# Nanobody variants against a bacterial Mrr-like N-terminal domain protein

Target sequence: MTIPDYQTLMLPVLAIAAEGETRVPLVADKIANMVGLTEEEREQMLPSGKQRLLHNRIHWAKFYMTKAGLIKSPKRGLFIATDAGRTLLAKQPTSIDVELLKSYPTFVEFYGAASSGALSIETP

Starting nanobody sequence: QLQLVESGGGLVQAGGSMRLSCAASGSINRFGDGWHRQAPGKQRELVAAIILDYIYYDDSVKGRFTISRDNTKNTVYLQMNSLKVEDTAVYYCARLVLGPKIQDYWGQGTQVTVSS

Computed backbone of the complex, before any changes:
Amino acid sequence: MTIPDYQTLMLPVLAIAAEGETRVPLVADKIANMVGLTEEEREQMLPSGKQRLLHNRIHWAKFYMTKAGLIKSPKRGLFIATDAGRTLLAKQPTSIDVELLKSYPTFVEFYGAASSGALSIETP
Amino acid sequence: QLQLVESGGGLVQAGGSMRLSCAASGSINRFGDGWHRQAPGKQRELVAAIILDYIYYDDSVKGRFTISRDNTKNTVYLQMNSLKVEDTAVYYCARLVLGPKIQDYWGQGTQVTVSS
Repeated sequence: MTIPDYQTLMLPVLAIAAEGETRVPLVADKIANMVGLTEEEREQMLPSGKQRLLHNRIHWAKFYMTKAGLIKSPKRGLFIATDAGRTLLAKQPTSIDVELLKSYPTFVEFYGAASSGALSIETP
Repeated sequence: QLQLVESGGGLVQAGGSMRLSCAASGSINRFGDGWHRQAPGKQRELVAAIILDYIYYDDSVKGRFTISRDNTKNTVYLQMNSLKVEDTAVYYCARLVLGPKIQDYWGQGTQVTVSS
């Protein structure tokens, strides 16, 4: 079983965040159950050994959607869908990916800077 | 592997009610379920969906249609009330399954015909 990549995770992460305030560990538990990940897969680590692969990918999905204005952090460690995020869900996308996020001006500005190398960003 | 089978369609008079069922064979996965419809000569349109606990209805069916699911039967329903001739279409159920990628699965469709 392969852990979903961060773009695949955008839609389920947004849907969970639309239900109310949440945290990455809670989102990871829900997603691991939905995918049917084994204990071995849930515990899979980044090469650095510092973070679980699933948690890292959820953080990247959350980060990109925050740059698009779809998610906000009202308090450290918490996040929730914005009105824009709920509006996107109401349009019933079958997936969310970087190409879709480019329809949001704040994301385009962020993504252009990151692509030019002005920001060093590692993605999974 | 995952198969979706719609049932419950048929002929109904305007103002009437009908319930569609979508039975799934295979493991229960409740990431996303939806109903779409396609009238002759038109593009398929989303009618109602459940993504996790978020429920969506197209404006044309709000207040008249209700999507629901029964986890014990691995079945999704569309209750259609106050039917109009404009609701005439082939209705398809669809399921989103979260794995390495999100995959969509579709039923073969069931005809709903609303006569005046």

The target was a bacterial protein containing a restriction system Mrr-like N-terminal domain, and the binder was a 116-residue nanobody (VHH). Numbering is sequential along each chain and follows no antibody scheme. Every structure here, like every gain, loss or tie in binding, was computed rather than measured.

The target site centred on a hydrophobic helical patch of Leu11, Pro12, Ala15, Ile16, Met34 and Val35. Around it lay the target's N-terminal Thr2, Asp5 and Thr8, its charged Glu19 and Lys30, and its stretch from Arg86 to Thr94. The starting binder covered the patch with Phe31 from CDR1, Leu52 from CDR2, and Leu98 and Ile102 from CDR3.

All edits were in the binder. Each variant was compared with the parent sequence, meaning the best design up to that point, and its edits were carried forward only where stated.

## Variant 1

With Phe31Leu + Leu52Val, predicted binding improved greatly. Both smaller side chains kept their target partners: Leu11, Pro12 and Met34 for position 31, and Ala15, Ile16 and Met34 for position 52. Binder Asp53 lost a backbone hydrogen bond to target Glu19, and binder Tyr56 left target Gln92. Compact aliphatic groups may have fitted the patch better, though the contacts alone did not explain the gain. This became the parent sequence.

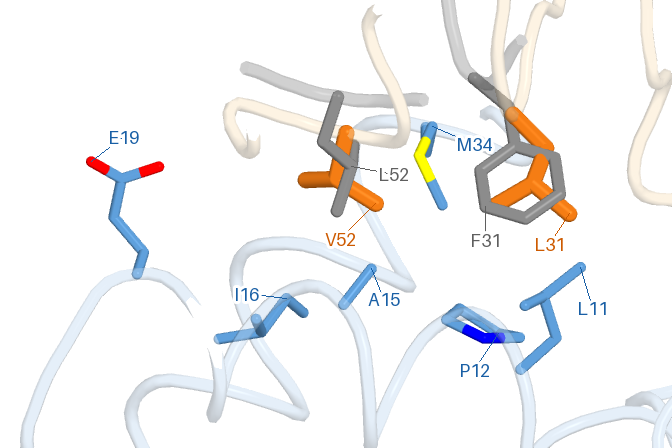
Phe31Leu and Leu52Val, with old side chains in gray, new ones in orange, and target Leu11, Pro12, Ala15, Ile16 and Met34 in blue. Dashes in these pictures mark polar contacts in a single prediction; the description keeps to bonds found in a majority of the models.

## Variant 2

Modelled binding, given Val52Trp + Leu96Asn, dropped sharply. The binder could no longer be placed reliably. Its Val52 had sat against target Ala15, Ile16 and Met34, whereas Leu96 in CDR3 had only grazed the target. An indole too large for the patch was a plausible cause, although the edits were not separated.

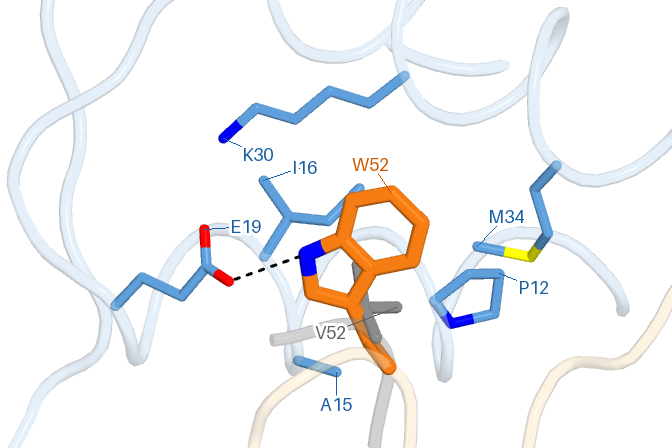
Val52Trp beside target Pro12, Ala15, Ile16 and Met34.

## Variant 3

Next came Leu31Trp + Leu96Val, whose computed consequence was much worse binding. No dependable arrangement of the complex emerged. Binder Leu31 had rested on target Leu11, Pro12 and Met34, where tryptophan may have lacked room. Valine at the marginal position 96 seemed the milder change.

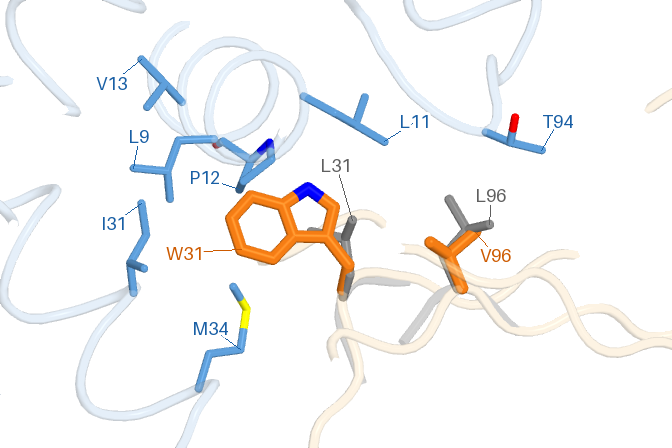
Leu31Trp and Leu96Val laid onto the earlier pose, near target Leu11, Pro12, Met34 and Thr94.

## Variant 4

What happened with Ile51Ser + Asp53Lys was that predicted binding went far down. The binder's position became uncertain. In the parent sequence, these CDR2 residues had supplied a nonpolar contact with target Ala15 and a salt bridge with target Lys30, respectively. Serine removed hydrophobic surface and lysine would face a like charge, so either could have contributed.

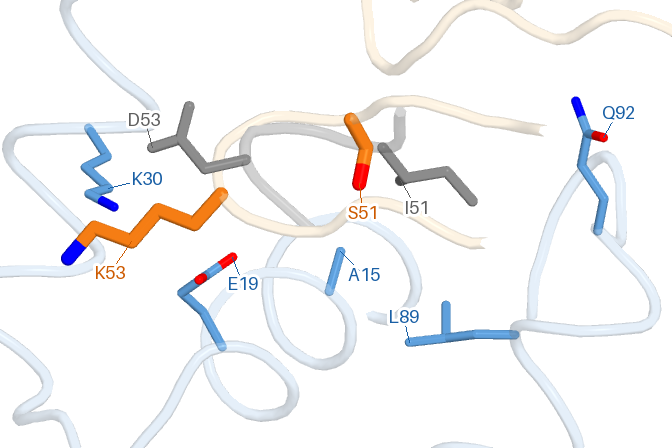
Ile51Ser and Asp53Lys laid onto the earlier pose, with target Ala15, Glu19, Lys30 and Gln92.

## Variant 5

With Tyr56Phe + Leu96Gly, expected binding held about steady. Binder Phe56 lay against target Ala90 as tyrosine had, while Gly96 gave up faint contacts with target Leu11 and Gln92 through Thr94. Neither the hydroxyl nor the leucine side chain appeared necessary. The parent sequence was retained.

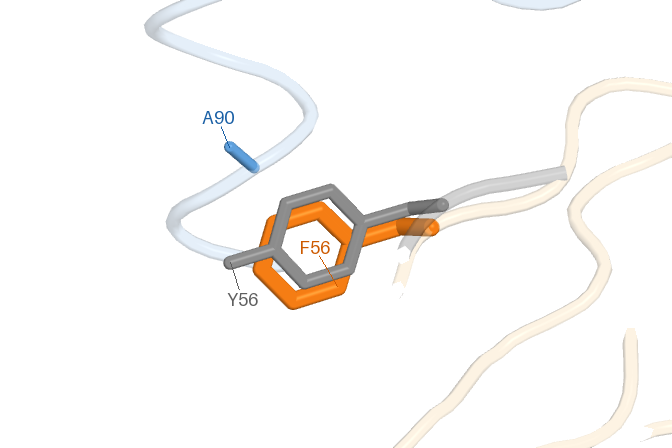
Tyr56Phe next to target Ala90.

## Variant 6

Computed binding to the target, given Lys101Ser + Ile102Asp, fell steeply. The variant had no trustworthy bound structure. In CDR3, Lys101 had formed a salt bridge with target Asp5, and Ile102 had covered target Thr8, Leu11 and Ser95. The edits removed a complementary charge and put a carboxylate where a hydrocarbon had been, both probably costly.

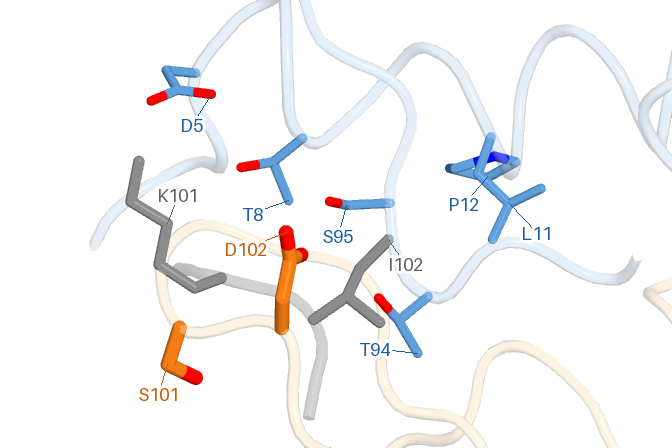
Lys101Ser and Ile102Asp laid onto the earlier pose, with target Asp5, Thr8, Leu11 and Ser95.

## Variant 7

The edits here were Arg30Leu + Val52Phe + Tyr54Leu, and predicted binding worsened. Binder position 30 still only brushed target Met34. Phe52 added target Pro12 and Lys30 to its neighbours, but binder Leu54 traded target Ala18, Arg86 and Leu89 for Glu19. Although other contacts formed, binder Asp53 lost its salt bridge, Ile51 left target Ala15, and His36 lost a hydrogen bond to target Gln92. The added contacts apparently did not repay the disturbance around CDR2.

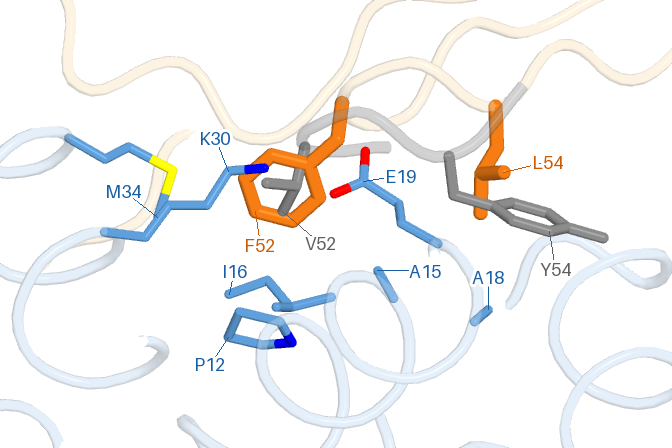
Val52Phe and Tyr54Leu among target Pro12, Ala15, Ala18, Glu19 and Lys30.

## Variant 8

What Tyr56Asn + Ile102Pro did to modelled binding was lower it greatly. The binder adopted a different orientation, with Asn56 away from target Ala90 and hydrogen bonded to the backbone of target Val35 and Gly36. Binder Pro102 made no lasting contact. Proline may have both removed the isoleucine's packing and distorted CDR3.

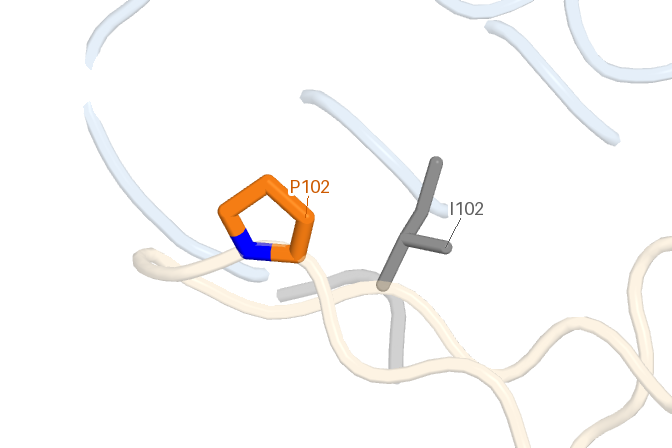
Ile102Pro with the old binder laid onto the new pose and no target residue near enough to draw.

## Variant 9

With Tyr54Val + Gly99Thr, predicted binding weakened severely. Binder Val54 only skimmed target Ala15 and Ala18, and Thr99 lost glycine's light contact with target Pro4 and Thr8. Among other changes, the backbone hydrogen bond between binder Pro100 and target Thr8 disappeared. Glycine permits turns that threonine resists, so a reshaped CDR3 may have contributed.

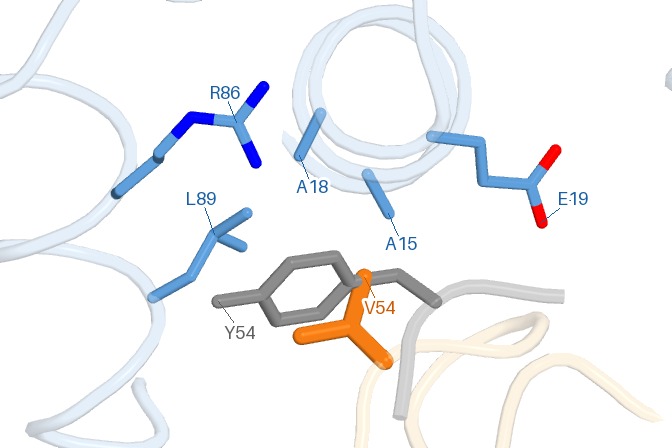
Tyr54Val facing target Ala15, Ala18, Arg86 and Leu89.

## Variant 10

Computed binding, given Tyr54Phe + Pro100Arg, rose. Binder Phe54 kept the ring's contacts with target Ala18, Arg86 and Leu89. Binder Arg100 exchanged proline's contact with target Thr2 and backbone hydrogen bond to Thr8 for loose N-terminal contacts, and binder Leu31 left target Met34. A less polar ring or a positive charge near target Asp5 might have helped, but the contacts did not settle it. Both edits entered the parent sequence.

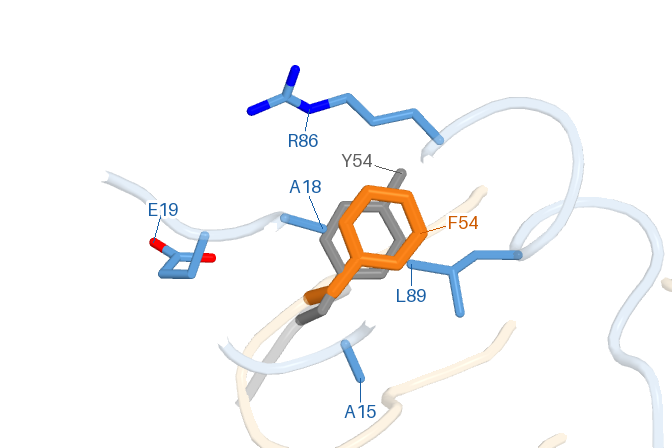
Tyr54Phe alongside target Ala18, Glu19, Arg86 and Leu89.

## Variant 11

For Phe54Val + Tyr56Asn + Gln103Thr, the predicted consequence was far weaker binding. The binder shifted, leaving Val54 loosely near target Pro4 and Thr8, and Asn56 against target Met1. Both had abandoned the target helix bearing Leu89 and Ala90. Binder position 103 had no stable contact before or after, and which edit drove the movement was unclear.

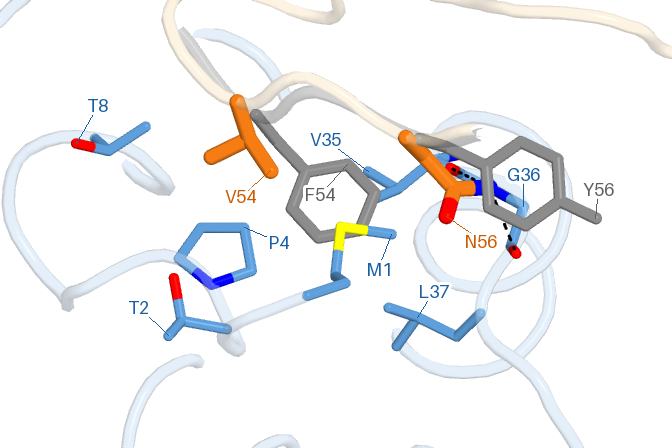
Phe54Val and Tyr56Asn near target Met1, Pro4 and Thr8, with the old binder laid onto the new pose.

## Variant 12

What followed Leu98Phe + Arg100Val + Asp104Thr was a large fall in expected binding. The binder sat differently, its position 98 moving from target Pro12, Met34 and Val35 to Ala15, Ile16, Glu19 and Met34, largely CDR2's former territory. Binder Val100 grazed target Met34, and Thr104 hydrogen bonded to target Gln92. These contacts seemed a poor substitute for the earlier arrangement.

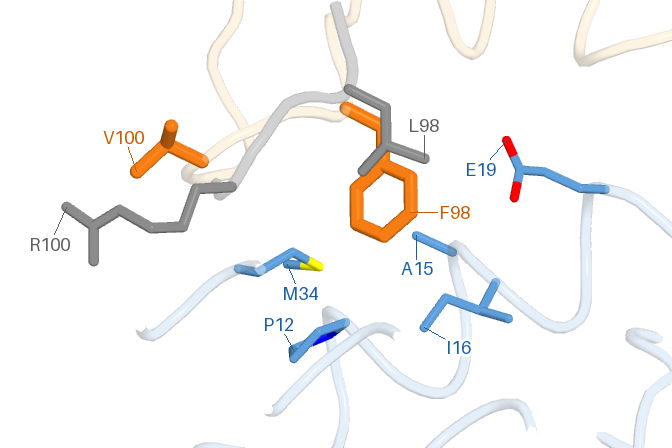
Leu98Phe and Arg100Val by target Ala15, Ile16, Glu19 and Met34, with the old binder laid onto the new pose.

## Variant 13

With Leu31Asp + Phe54Trp + Ile102Val, modelled binding weakened greatly. No reliable placement was found. Binder Asp31 would bring a charge against target Leu11 and Pro12, which cannot compensate for stripping away its water. The larger ring at binder position 54 and shorter side chain at 102 could also have hurt.

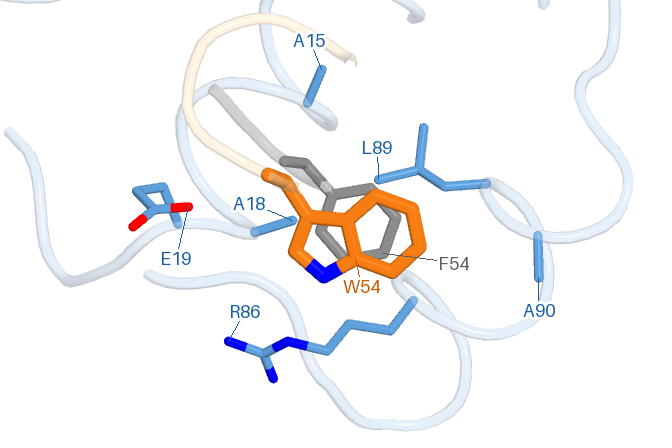
Phe54Trp laid onto the earlier pose, beside target Ala18, Arg86, Leu89 and Ala90.

## Variant 14

Predicted binding, given Phe54Val + Tyr56Ser, stayed roughly level. Binder Val54 settled on target Ala15 in place of the ring's partners, and Ser56 still met target Ala90. Binder Ile51 gained target Leu11, while Asp53 lost its salt bridge and approached the like charge of target Glu19. Neither ring was therefore indispensable, and Val54 alone was unlikely to explain variants 9 and 11. The parent sequence was unchanged.

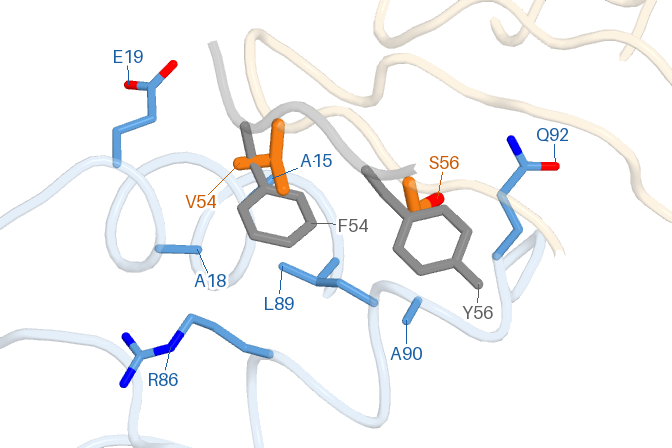
Phe54Val and Tyr56Ser with target Ala15, Ala18, Leu89 and Ala90.

## Variant 15

The pair examined here was Gly99Ile + Arg100His, and computed binding worsened. Binder Ile99 reached target Met1, while His100 stayed loosely near the target's N-terminus. Binder Leu98 moved off target Pro12 and Met34 and gained Pro4. As in variant 9, replacing the glycine may have reshaped CDR3, although arginine's charge was lost too.

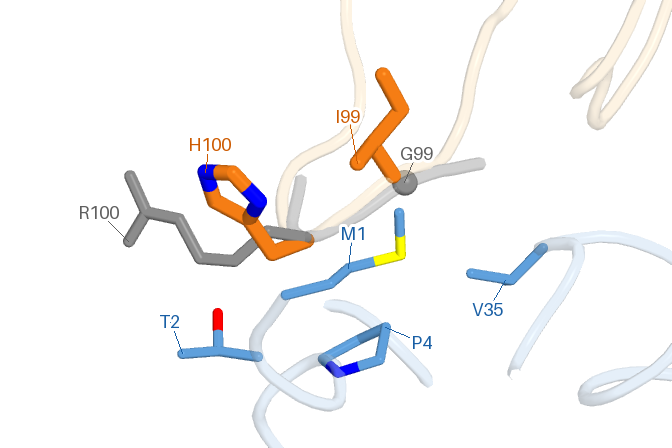
Gly99Ile and Arg100His near target Met1, Thr2, Pro4 and Val35.

## Variant 16

What happened with Arg30Val + Tyr56Trp + Lys101His was that predicted binding went sharply down. The bound geometry was unresolved. Mostly neutral histidine would poorly replace binder Lys101 in its salt bridge with target Asp5, and tryptophan may have crowded target Ala90. Binder Arg30 had made only glancing contact.

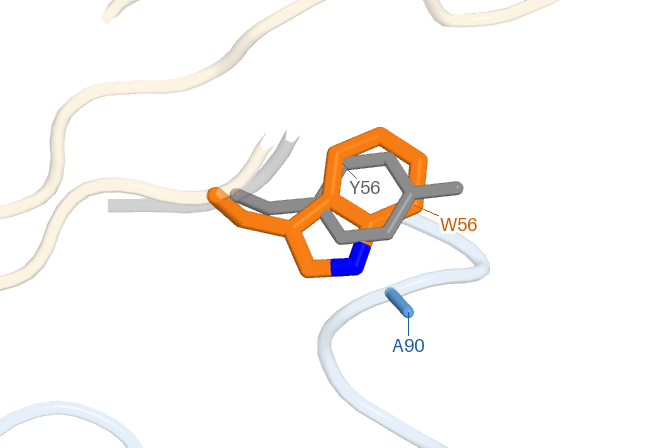
Tyr56Trp laid onto the earlier pose, next to target Ala90.

## Variant 17

With Gly34Gln + Leu98Ile, modelled binding was about unchanged. Neither new residue held a steady contact, although binder Leu98 had covered target Pro12, Met34 and Val35, and Gly34 in CDR1 had brushed target Gln92. Binder Ile51 and Phe54 also lost target Ala15 and Arg86, respectively. The contacts did not explain this tolerance, and the edits were not kept.

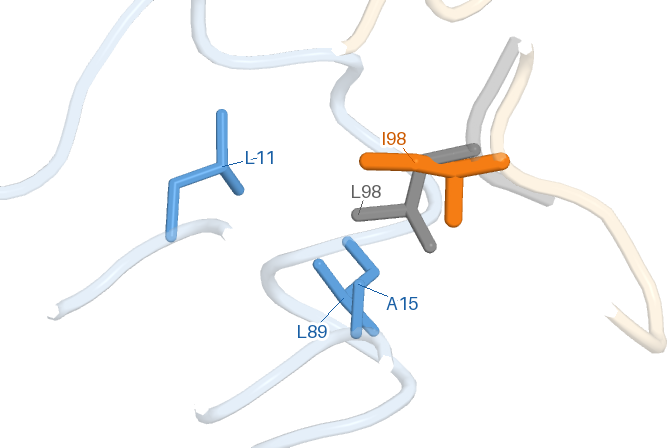
Leu98Ile with target Leu11, Ala15 and Leu89, the old binder laid onto the new pose.

## Variant 18

Expected binding, given Phe54Val + Gly99Thr + Ile102Asp, dropped steeply. No credible complex was obtained. Since Val54 had been tolerated in variant 14, suspicion fell on the CDR3 edits, which would restrict the loop and put a charge against target Thr8 and Leu11.

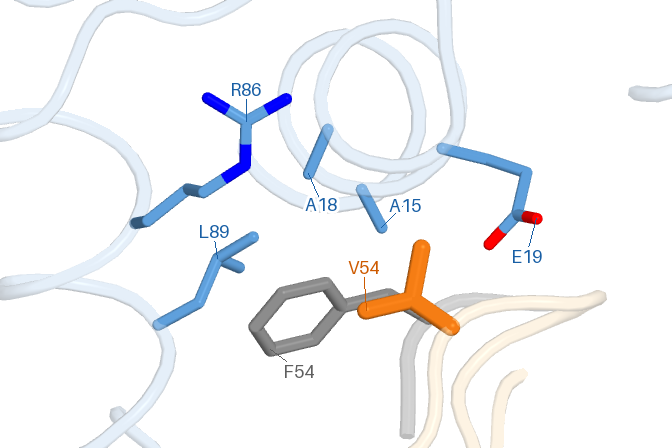
Phe54Val laid onto the earlier pose, facing target Ala15, Ala18, Arg86 and Leu89.

## Variant 19

For Asn29Arg + Tyr56His + Asp104Arg, the computed consequence was better binding. Arg29 in CDR1 kept target Met34 and added Gly36, while binder His56 stayed on target Ala90. Binder Arg104 lightly met target Gln92, Pro93 and Thr94, where aspartate had made no steady contact, and binder Arg100 settled against target Thr2. Long side chains reaching the rim may have helped, though no edit was isolated. All three were kept.

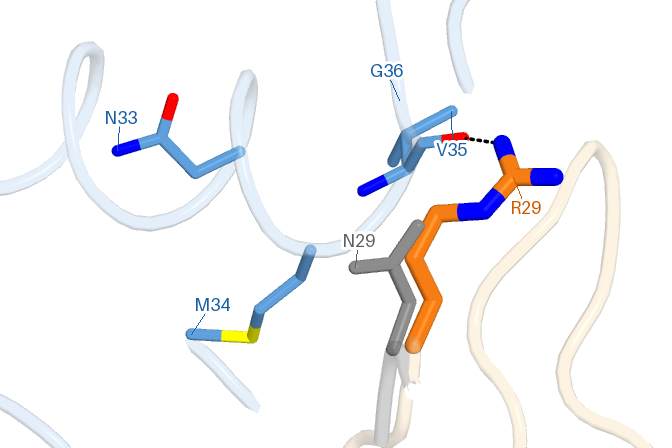
Asn29Arg beside target Asn33, Met34, Val35 and Gly36.

## The resulting design

Variant 19 was the best overall, with predicted binding far better than that of the start. It carried Asn29Arg + Phe31Leu + Leu52Val + Tyr54Phe + Tyr56His + Pro100Arg + Asp104Arg.

Final sequence: QLQLVESGGGLVQAGGSMRLSCAASGSIRRLGDGWHRQAPGKQRELVAAIIVDFIHYDDSVKGRFTISRDNTKNTVYLQMNSLKVEDTAVYYCARLVLGRKIQRYWGQGTQVTVSS

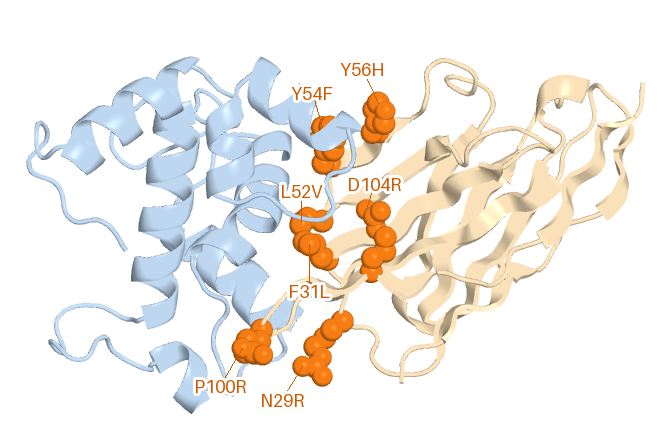
The whole final complex, with the target in pale blue, the binder in pale orange, and side chains differing from the start as orange spheres.

## What this target wants from a binder

The predictions favored moderately sized aliphatic side chains on the central patch: binder Leu31 on target Leu11 and Pro12, Ile51 on target Ala15, Val52 on target Ala15, Ile16 and Met34, and Ile102 on target Thr8 and Leu11. They also favored keeping binder Lys101 opposite target Asp5 and Gly99 in CDR3. Binder Asp53 was retained, though it ended against target Glu19 without its earlier salt bridge. Because edits always came in groups, these preferences are inferences.

The rim allowed more variety. The best model had binder Phe54 against target Ala18, Arg86 and Leu89, and arginines at binder positions 29, 100 and 104. Binder position 56 accepted tyrosine, phenylalanine, serine or histidine beside target Ala90, while asparagine and tryptophan appeared only alongside large predicted losses. Binder Leu98 covered target Pro12, Met34 and Val35, yet isoleucine was tolerated there.

The predictions argued against large aromatics at binder positions 31 and 52, aspartate at 31 or 102, proline at 102, and replacing Gly99 or Lys101. They favored a preserved central fit with modest extensions at its edges over new contacts gained by moving the binder.